# Designing a minibinder against phage lambda protein FI

The target is DNA-packaging protein FI from Escherichia phage lambda.

Target sequence: MTKDELIARLRSLGEQLNRDVSLTGTKEELALRVAELKEELDDTDETAGQDTPLSRENVLTGHENEVGSAQPDTVILDTSELVTVVALVKLHTDALHATRDEPVAFVLPGTAFRVSAGVAAEMTERGLARMQ

Starting binder: SNSKRRFEELSNEEMKEDIKIYIEELKKRVIELYGGGDSKEAKAVFKYIDKKYGELLKAVEEEEKKEKS

Modelled complex:
Amino acid sequence: MTKDELIARLRSLGEQLNRDVSLTGTKEELALRVAELKEELDDTDETAGQDTPLSRENVLTGHENEVGSAQPDTVILDTSELVTVVALVKLHTDALHATRDEPVAFVLPGTAFRVSAGVAAEMTERGLARMQ
Amino acid sequence: SNSKRRFEELSNEEMKEDIKIYIEELKKRVIELYGGGDSKEAKAVFKYIDKKYGELLKAVEEEEKKEKS
């Protein structure tokens, strides 16, 4: 498999995850990044499809309840709106490296990393991370 | 509720176990990518996974030692 084929896959996965991902590195680094993004995609699919699409849509669609939930509010990801936070505890998360567009799944206390603004707000509210 | 979150706080033991599981899942993805695990290319990626995430396991162990201090 060539670097160009790996880069094409990384672009496709980045689009599915709605985030910029690095397209640079050795063939081994690119192949690992493909695997890491595929793991994140499976976690996101399992998590995002089940958590809270009904609660927010049900409140908003109280007067019609037709295809209001078909407008996918849960798919409006802020792909260009990442914020940097610092972990206060050990975390298993779907995140980006603090300074590079590389996936990060595990962070230790004191480590800076980037997540969507919504995830950052939740982590901060629960005392798991702080805004930088 | 039974909702699964996109992130989770871990103990030292949980993080070490989750990293080991993640290594095996990443290797499965590499096997899928190359159509097998016996190629020179697949083996090179396995070695890189072991190196990268082995370093992470070592960092978790160092964090664990700090908790004893």
């Amino acid at each position: 498999m060539t670097k160009d084929e790996l880069i094409a896959r990384l672009r496709s996965l980045g689009e599915q995850l709605n985030r910029d991902v690095s397209l640079t590195g050795t063939k081994e680094e690119l192949a690992l990044r493909v695997a890491e993004l595929k793991e994140e995609l499976d976690d996101t699919d399992e998590t995002a499809g089940q958590d809270t699409p009904l609660s927010r849509e049900n409140v908003l669609t109280g007067h019609e309840n037709e295809v209001g939930s078909a407008q996918p509010d849960t798919v409006i990801l802020d792909t260009s709106e990442l914020v940097t936070v610092v972990a206060l505890v050990k975390l298993h998360t779907d995140a980006l490296h603090a300074t590079r567009d590389e996936p990060v799944a595990f962070v230790l206390p004191g480590t800076a990393f980037r997540v969507s603004a919504g995830v950052a707000a939740e982590m901060t509210e629960r005392g798991l991370a702080r805004m930088q | 509720s039974n909702s699964k979150r996109r992130f989770e706080e871990l103990s030292n033991e949980e993080m070490k176990e989750d990293i080991k599981i993640y290594i095996e899942e990443l290797k499965k993805r590499v096997i899928e990518l190359y159509g097998g695990g016996d190629s020179k290319e697949a083996k090179a990626v396995f070695k890189y996974i072991d190196k990268k995430y082995g370093e992470l396991l070592k960092a978790v162990e160092e964090e664990e030692k700090k908790e004893k201090s």

Every structure and binding outcome here is predicted from a modeled interface, not measured.

## The N-terminal loop and the helical face

Q: Binder Phe7 lies against target Thr93, Val119, Glu122, Met123 and Leu128, and binder Glu9 against Val89 and Leu128. Is phenylalanine 7 to asparagine, with glutamate 9 to proline, neutral for binding?

A: Yes, it is predicted to be neutral, so the starting binder remains the working design. Pro9 keeps the same partners, while Asn7 hydrogen-bonds to target His92, Thr93 and Arg126, perhaps offsetting the lost ring.

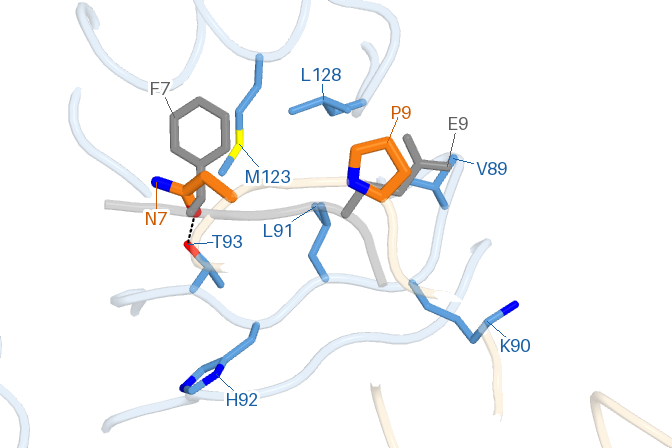
Phenylalanine 7 to asparagine and glutamate 9 to proline near target Val89 and Thr93, with old side chains gray, new ones orange and target residues blue. Only one of the repeated predictions is pictured each time, with dashes for its possible hydrogen bonds; the text counts only contacts that most of the models share.

Q: Binder Lys4 grazes target Glu46 and Thr47, and binder Arg5 sits near the like-charged Arg126. Would lysine 4 to tyrosine plus arginine 5 to glutamate raise or lower predicted binding?

A: Lower it slightly. Tyr4 makes a backbone hydrogen bond with target Asp43, but Glu5 approaches target Asp43 and Asp94, possibly exchanging one repulsion for another.

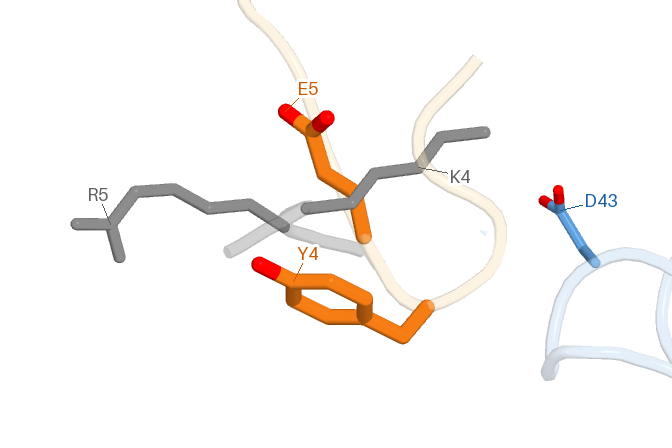
Lysine 4 to tyrosine and arginine 5 to glutamate near target Asp43, with the old binder overlaid on the new pose.

Q: Binder Arg6 touches target Thr47, and Glu25, in the binder's first helix, touches target Glu39. Does arginine 6 to lysine with glutamate 25 to lysine help or hurt?

A: It helps predicted binding, and this variant becomes the working design. Lys6 forms a salt bridge with target Asp78, and Lys25 meets Glu39 without the charge conflict. Either could contribute.

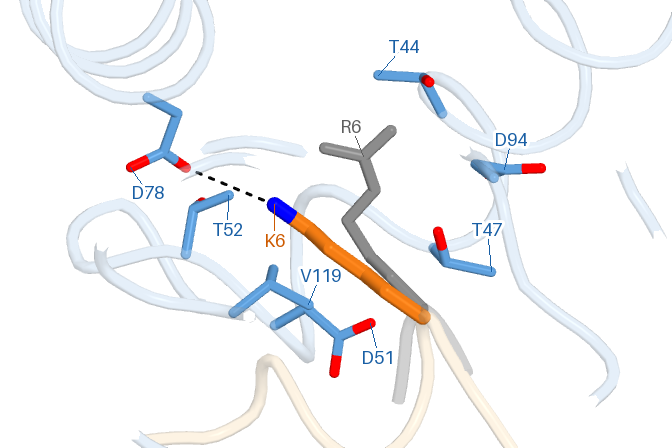
Arginine 6 to lysine, with target Thr47, Asp78 and Asp94.

Q: Binder Lys4 now brushes target Glu122, and Phe7 still covers the patch around target Met123. Is lysine 4 to valine with phenylalanine 7 to tyrosine neutral?

A: Yes, in the model. Val4 stays peripheral, while Tyr7 keeps the ring's contacts and hydrogen-bonds to target Glu122, which may merely replace a bond to water.

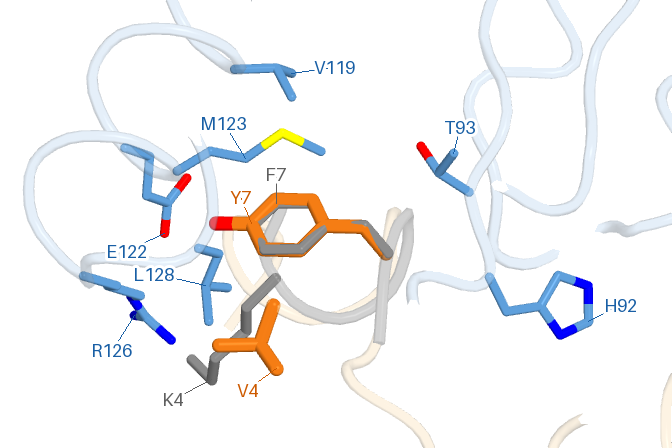
Phenylalanine 7 to tyrosine and lysine 4 to valine, with target Glu122 and Met123.

Q: In the binder's second helix, Tyr48 rests on target Glu28, Glu29 and Leu32, and Leu56 on target Phe106. Should tyrosine 48 to tryptophan plus leucine 56 to tyrosine strengthen or weaken binding?

A: The prediction is far weaker binding. Tyr56 still reaches Phe106, but binder Trp48 and Leu26 both lose target Leu32. The added bulk may disturb how the helices sit, though neither mutation is tested alone.

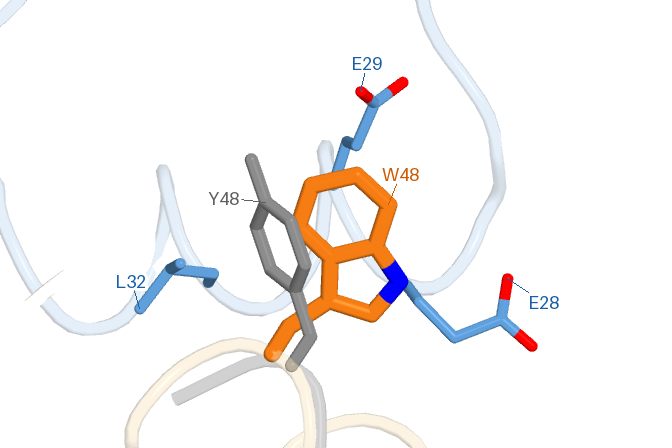
Tyrosine 48 to tryptophan beside target Glu28, Glu29 and Leu32.

Q: Binder Phe7 occupies its largely nonpolar patch, and Glu41, in the second helix, pairs with target Lys27. Does phenylalanine 7 to asparagine with glutamate 41 to aspartate help or hurt?

A: It is predicted to help, and both mutations enter the working design. Asp41 keeps the salt bridge, Asn7 hydrogen-bonds to target His92, Thr93 and Arg126, and binder Lys6 now pairs with target Asp43 and Asp94. A better-seated loop is plausible, although Asn7 brings no gain in its earlier pairing with Pro9.

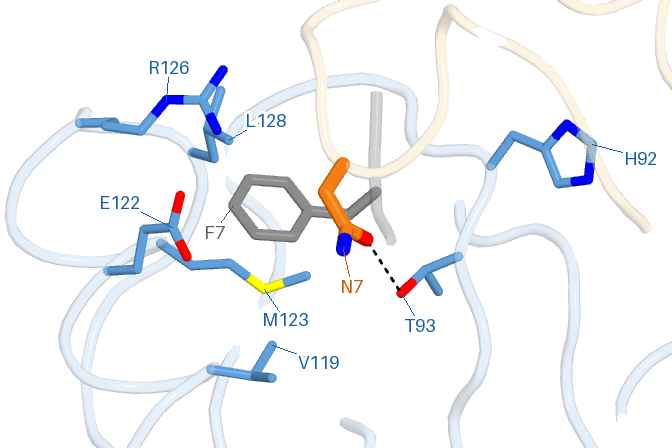
Phenylalanine 7 to asparagine among target His92, Thr93 and Arg126.

## Along the target's acidic helix

Q: In the binder's first helix, Arg29 forms salt bridges with target Glu39 and Asp42, and Tyr34 touches target Met1 and Ala31. Is arginine 29 to lysine with tyrosine 34 to phenylalanine neutral?

A: Yes, computed binding is about the same. Lys29 keeps both bridges and Phe34 both neighbors, suggesting that a positive charge and a plain ring suffice.

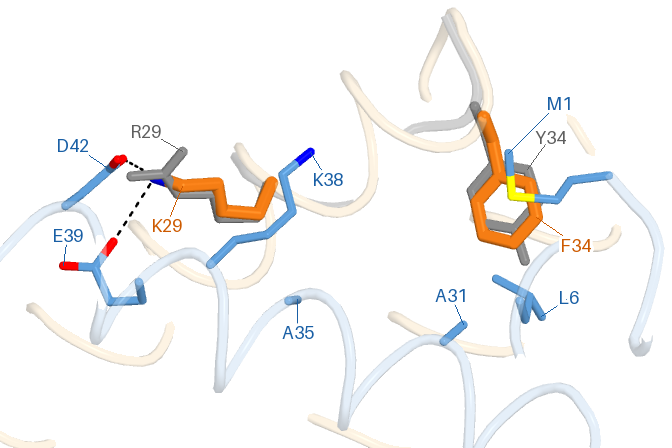
Arginine 29 to lysine and tyrosine 34 to phenylalanine, with target Met1, Ala31, Glu39 and Asp42.

Q: Binder Tyr34 meets target Met1 and Ala31, and binder Tyr48 covers Glu28, Glu29 and Leu32. Would tyrosine 34 to phenylalanine plus tyrosine 48 to lysine raise or lower binding?

A: Neither, by prediction. Phe34 keeps its partners. Lys48 gives up target Leu32 but forms a salt bridge with Glu29, apparently a fair exchange on this acidic surface.

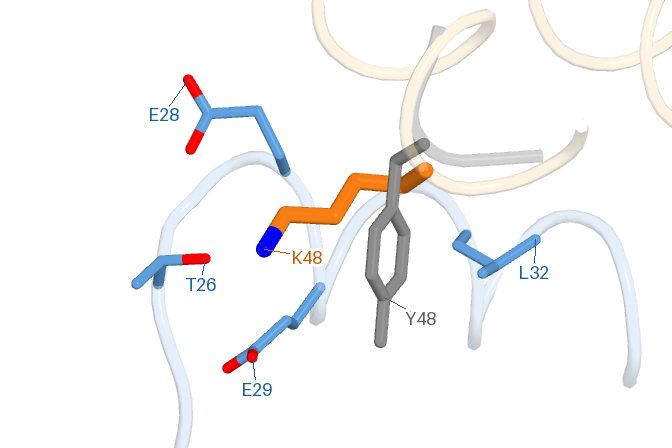
Tyrosine 48 to lysine beside target Glu28, Glu29 and Leu32.

Q: Binder Ser11, in the loop, skims target Lys90, while Arg29 pairs with target Glu39 and Asp42. Does serine 11 to threonine with arginine 29 to lysine help or hurt?

A: Neither, in the model. Thr11 remains marginal and Lys29 preserves both salt bridges, as might be expected of conservative mutations.

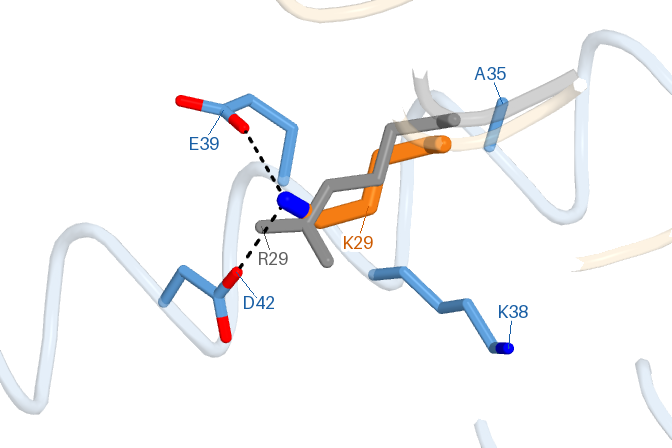
Arginine 29 to lysine facing target Glu39 and Asp42.

## Around target Lys90 and His92

Q: Binder Lys6 pairs with target Asp43 and Asp94, and binder Asn7 bonds to His92, Thr93 and Arg126. Is lysine 6 to tyrosine with asparagine 7 to arginine neutral?

A: No, it is predicted to be detrimental. Tyr6 moves onto the patch around target Met123, and Arg7 retains only target His92. The salt bridges vanish, as does binder Leu10's backbone bond to target Lys90, suggesting a displaced loop.

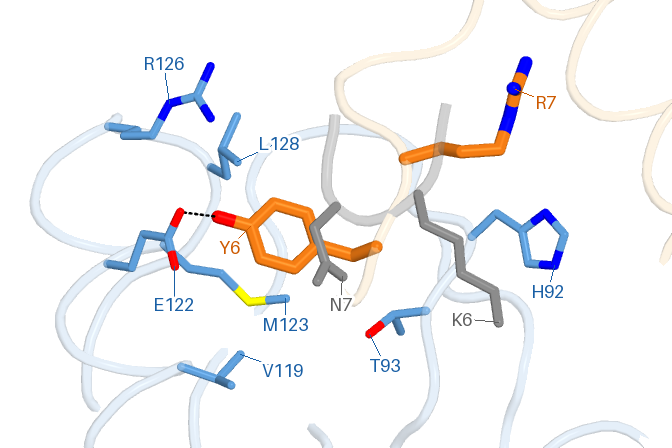
Lysine 6 to tyrosine and asparagine 7 to arginine, with target His92 and Met123.

Q: Binder Asn12, opening the first helix, hydrogen-bonds to target Lys90, and Lys52, in the second, pairs with target Glu36. Would asparagine 12 to tyrosine plus lysine 52 to asparagine raise or lower binding?

A: Neither; predicted binding hardly moves. Both interactions disappear, but Tyr12 still leans on Lys90, and binder Leu10 gains contacts with target Lys90 and Leu91 that may compensate.

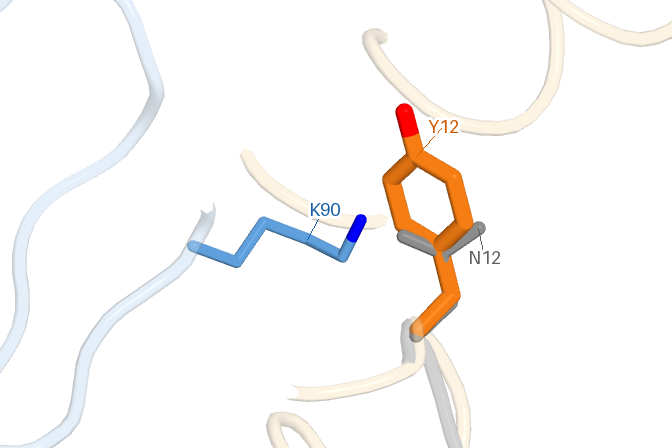
Asparagine 12 to tyrosine beside target Lys90.

## The binder's tip, turn and first helix

Q: In the binder's loops, Asn2 grazes target Asp43, and Gly37 has no lasting partner. Does asparagine 2 to serine with glycine 37 to proline help or hurt?

A: Neither, as computed. Ser2 only brushes target His92 and Pro37 stays unengaged, so both probably contribute little.

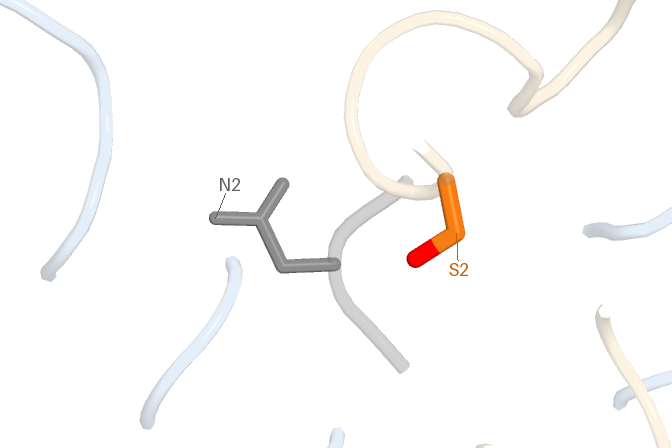
Asparagine 2 to serine, with the old binder overlaid on the new pose.

Q: Binder Ser1 holds no stable contact, while Leu33, late in the first helix, nestles among target Met1, Arg9, Ala31 and Val34. Is serine 1 to arginine with leucine 33 to phenylalanine neutral?

A: No, predicted binding falls sharply. Phe33 reaches target Leu6 but loses Ala31 and Val34. Since Arg1 remains free, a rigid ring fitting poorly in leucine's place is the likelier cause.

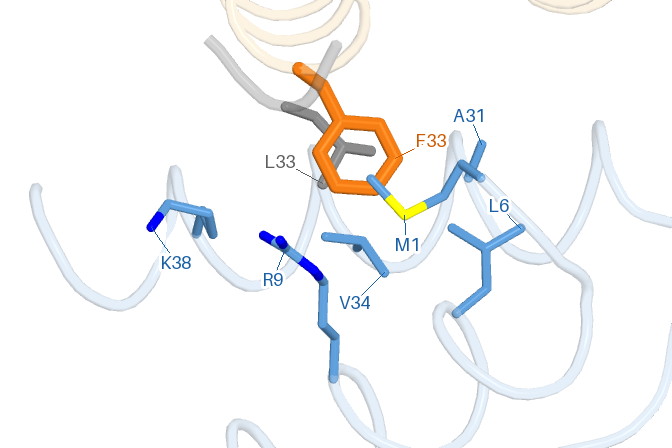
Leucine 33 to phenylalanine among target Met1, Leu6, Arg9, Ala31 and Val34.

Q: Binder Asn2 skims target Asp43, and binder Asn7 bonds to His92, Thr93 and Arg126. Would asparagine 2 to tyrosine plus asparagine 7 to tryptophan be expected to raise or lower binding?

A: Lower it, most likely. Tyr2 stays peripheral. Trp7 covers the patch around target Met123 without those hydrogen bonds, and binder Lys6 loses its salt bridges. The added packing apparently cannot replace that polar network.

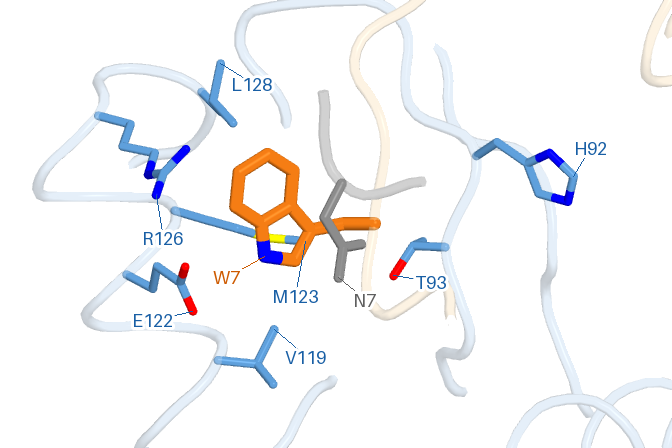
Asparagine 7 to tryptophan, with target Thr93, Met123 and Arg126.

Q: Binder Tyr22, midway along the first helix, touches target Glu39, Ala105 and Phe106, and binder Asp41 pairs with Lys27. Does tyrosine 22 to histidine with aspartate 41 to glutamate help or hurt?

A: Neither, the model suggests. His22 keeps target Ala105 and Phe106 and bonds to Glu36, while Glu41 keeps target Lys27 and bonds to the Met1 backbone. Both seem adequate substitutes.

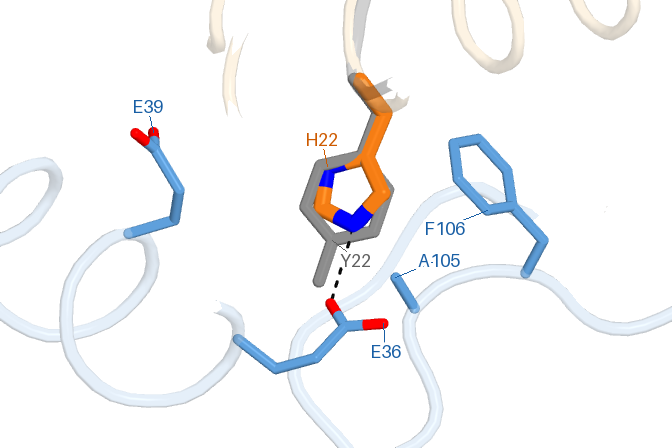
Tyrosine 22 to histidine, with target Glu36, Ala105 and Phe106.

## The target's loops and the neighboring helical surface

Q: Binder Leu10 lies against target Lys90 and His92, and binder Lys25 against Glu39. Is leucine 10 to glutamine with lysine 25 to asparagine neutral?

A: Yes, by prediction. Gln10 preserves the backbone bond to target Lys90, and Asn25 hydrogen-bonds to target Glu39. Avoiding negative charge at position 25 may matter more than supplying positive charge.

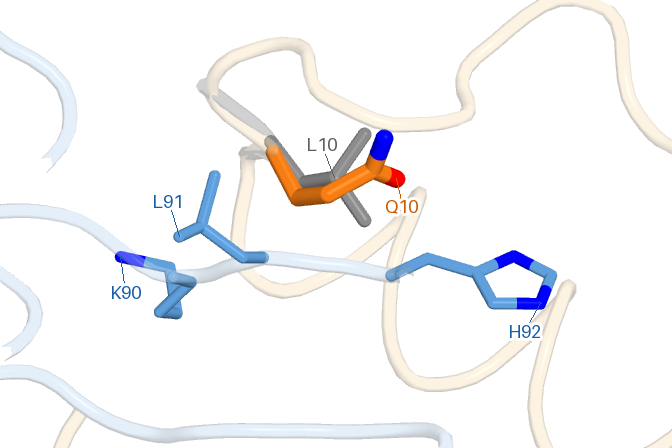
Leucine 10 to glutamine alongside target Lys90, Leu91 and His92.

Q: Binder Glu9 touches target Val89, while Glu63, late in the second helix, has no consistent partner. Would glutamate 9 to proline plus glutamate 63 to leucine raise or lower predicted binding?

A: Raise it slightly, and this variant becomes the working design. Pro9 contacts target Val89 and Leu128, and Leu63 reaches target Lys90 and Pro109. Extra nonpolar contact or a stiffer loop could explain the gain.

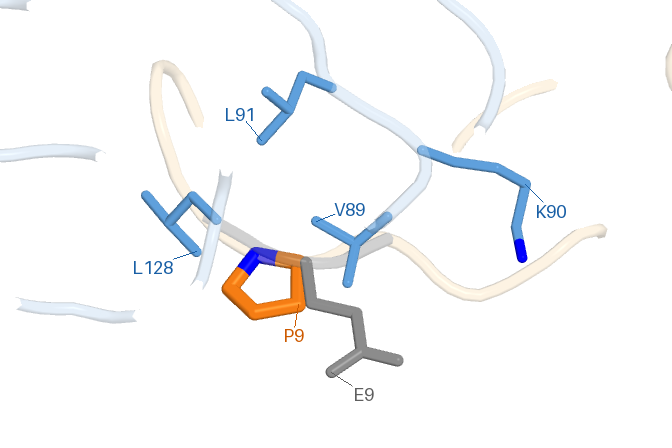
Glutamate 9 to proline near target Val89 and Leu128.

Q: Binder Leu33 sits among target Met1, Arg9, Ala31 and Val34, and Ile49, in the second helix, meets target Leu32. Does leucine 33 to methionine with isoleucine 49 to tryptophan help or hurt?

A: It hurts predicted binding greatly. Met33 loses target Arg9, Trp49 still meets Leu32, and binder Leu10 and Asn12 each lose a hydrogen bond to target Lys90. Crowding may shift the binder, but either mutation could be responsible.

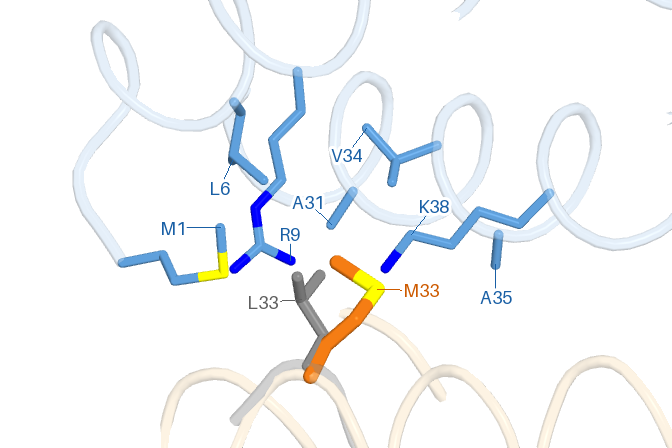
Leucine 33 to methionine among target Met1, Arg9, Ala31 and Val34.

Q: Binder Arg29 pairs with target Glu39, and binder Tyr48 covers Glu28, Glu29 and Leu32. Is arginine 29 to lysine with tyrosine 48 to lysine neutral?

A: Yes, as modeled. Lys29 bridges to target Glu39 and Asp42, and Lys48 to target Glu29, perhaps balancing the lost packing against Leu32.

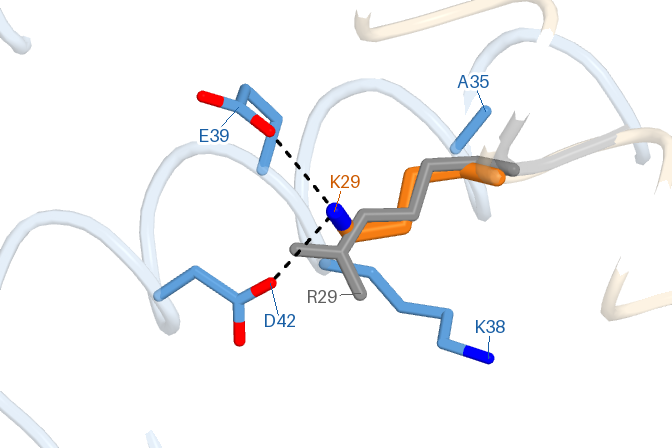
Arginine 29 to lysine, with target Ala35, Glu39 and Asp42.

## The whole interface

The best design carries arginine 6 to lysine, phenylalanine 7 to asparagine, glutamate 9 to proline, glutamate 25 to lysine, glutamate 41 to aspartate and glutamate 63 to leucine. It is predicted to bind far better than the starting binder, with a confidently modeled interface.

Final binder: SNSKRKNEPLSNEEMKEDIKIYIEKLKKRVIELYGGGDSKDAKAVFKYIDKKYGELLKAVEELEKKEKS

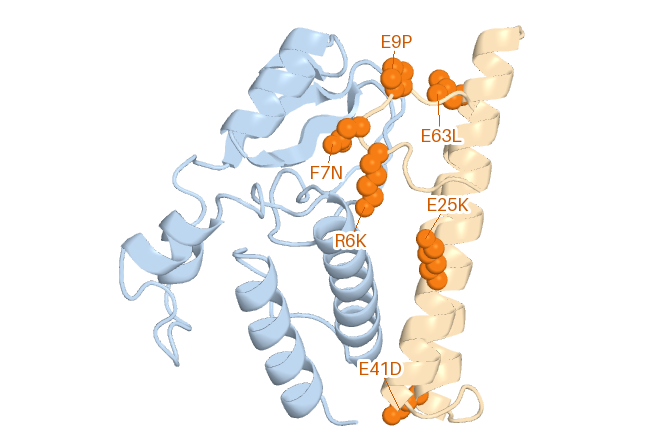
The final complex, with the target pale blue, the binder pale orange and side chains that differ from the start as orange spheres.

In the binder's loop, the predictions favor Lys6 between target Asp43 and Asp94, a small hydrogen-bonding Asn7, and backbone pairing with target Lys90 and His92. Once that network forms, variants with bulky residues at positions 6 or 7 fare worse. Nonpolar Pro9 and Leu63 together add a little.

On the binder's helices, they favor a ring at 22 against target Phe106, a nonacidic residue at 25 and a positive one at 29 facing target Glu39, and either acid at 41 for target Lys27. Position 48 accepts tyrosine or lysine. Above all, they favor keeping aliphatic Leu33, Ile49 and Leu56: each of the largest predicted losses includes a bigger, aromatic side chain at binder position 33, 48, 49 or 56.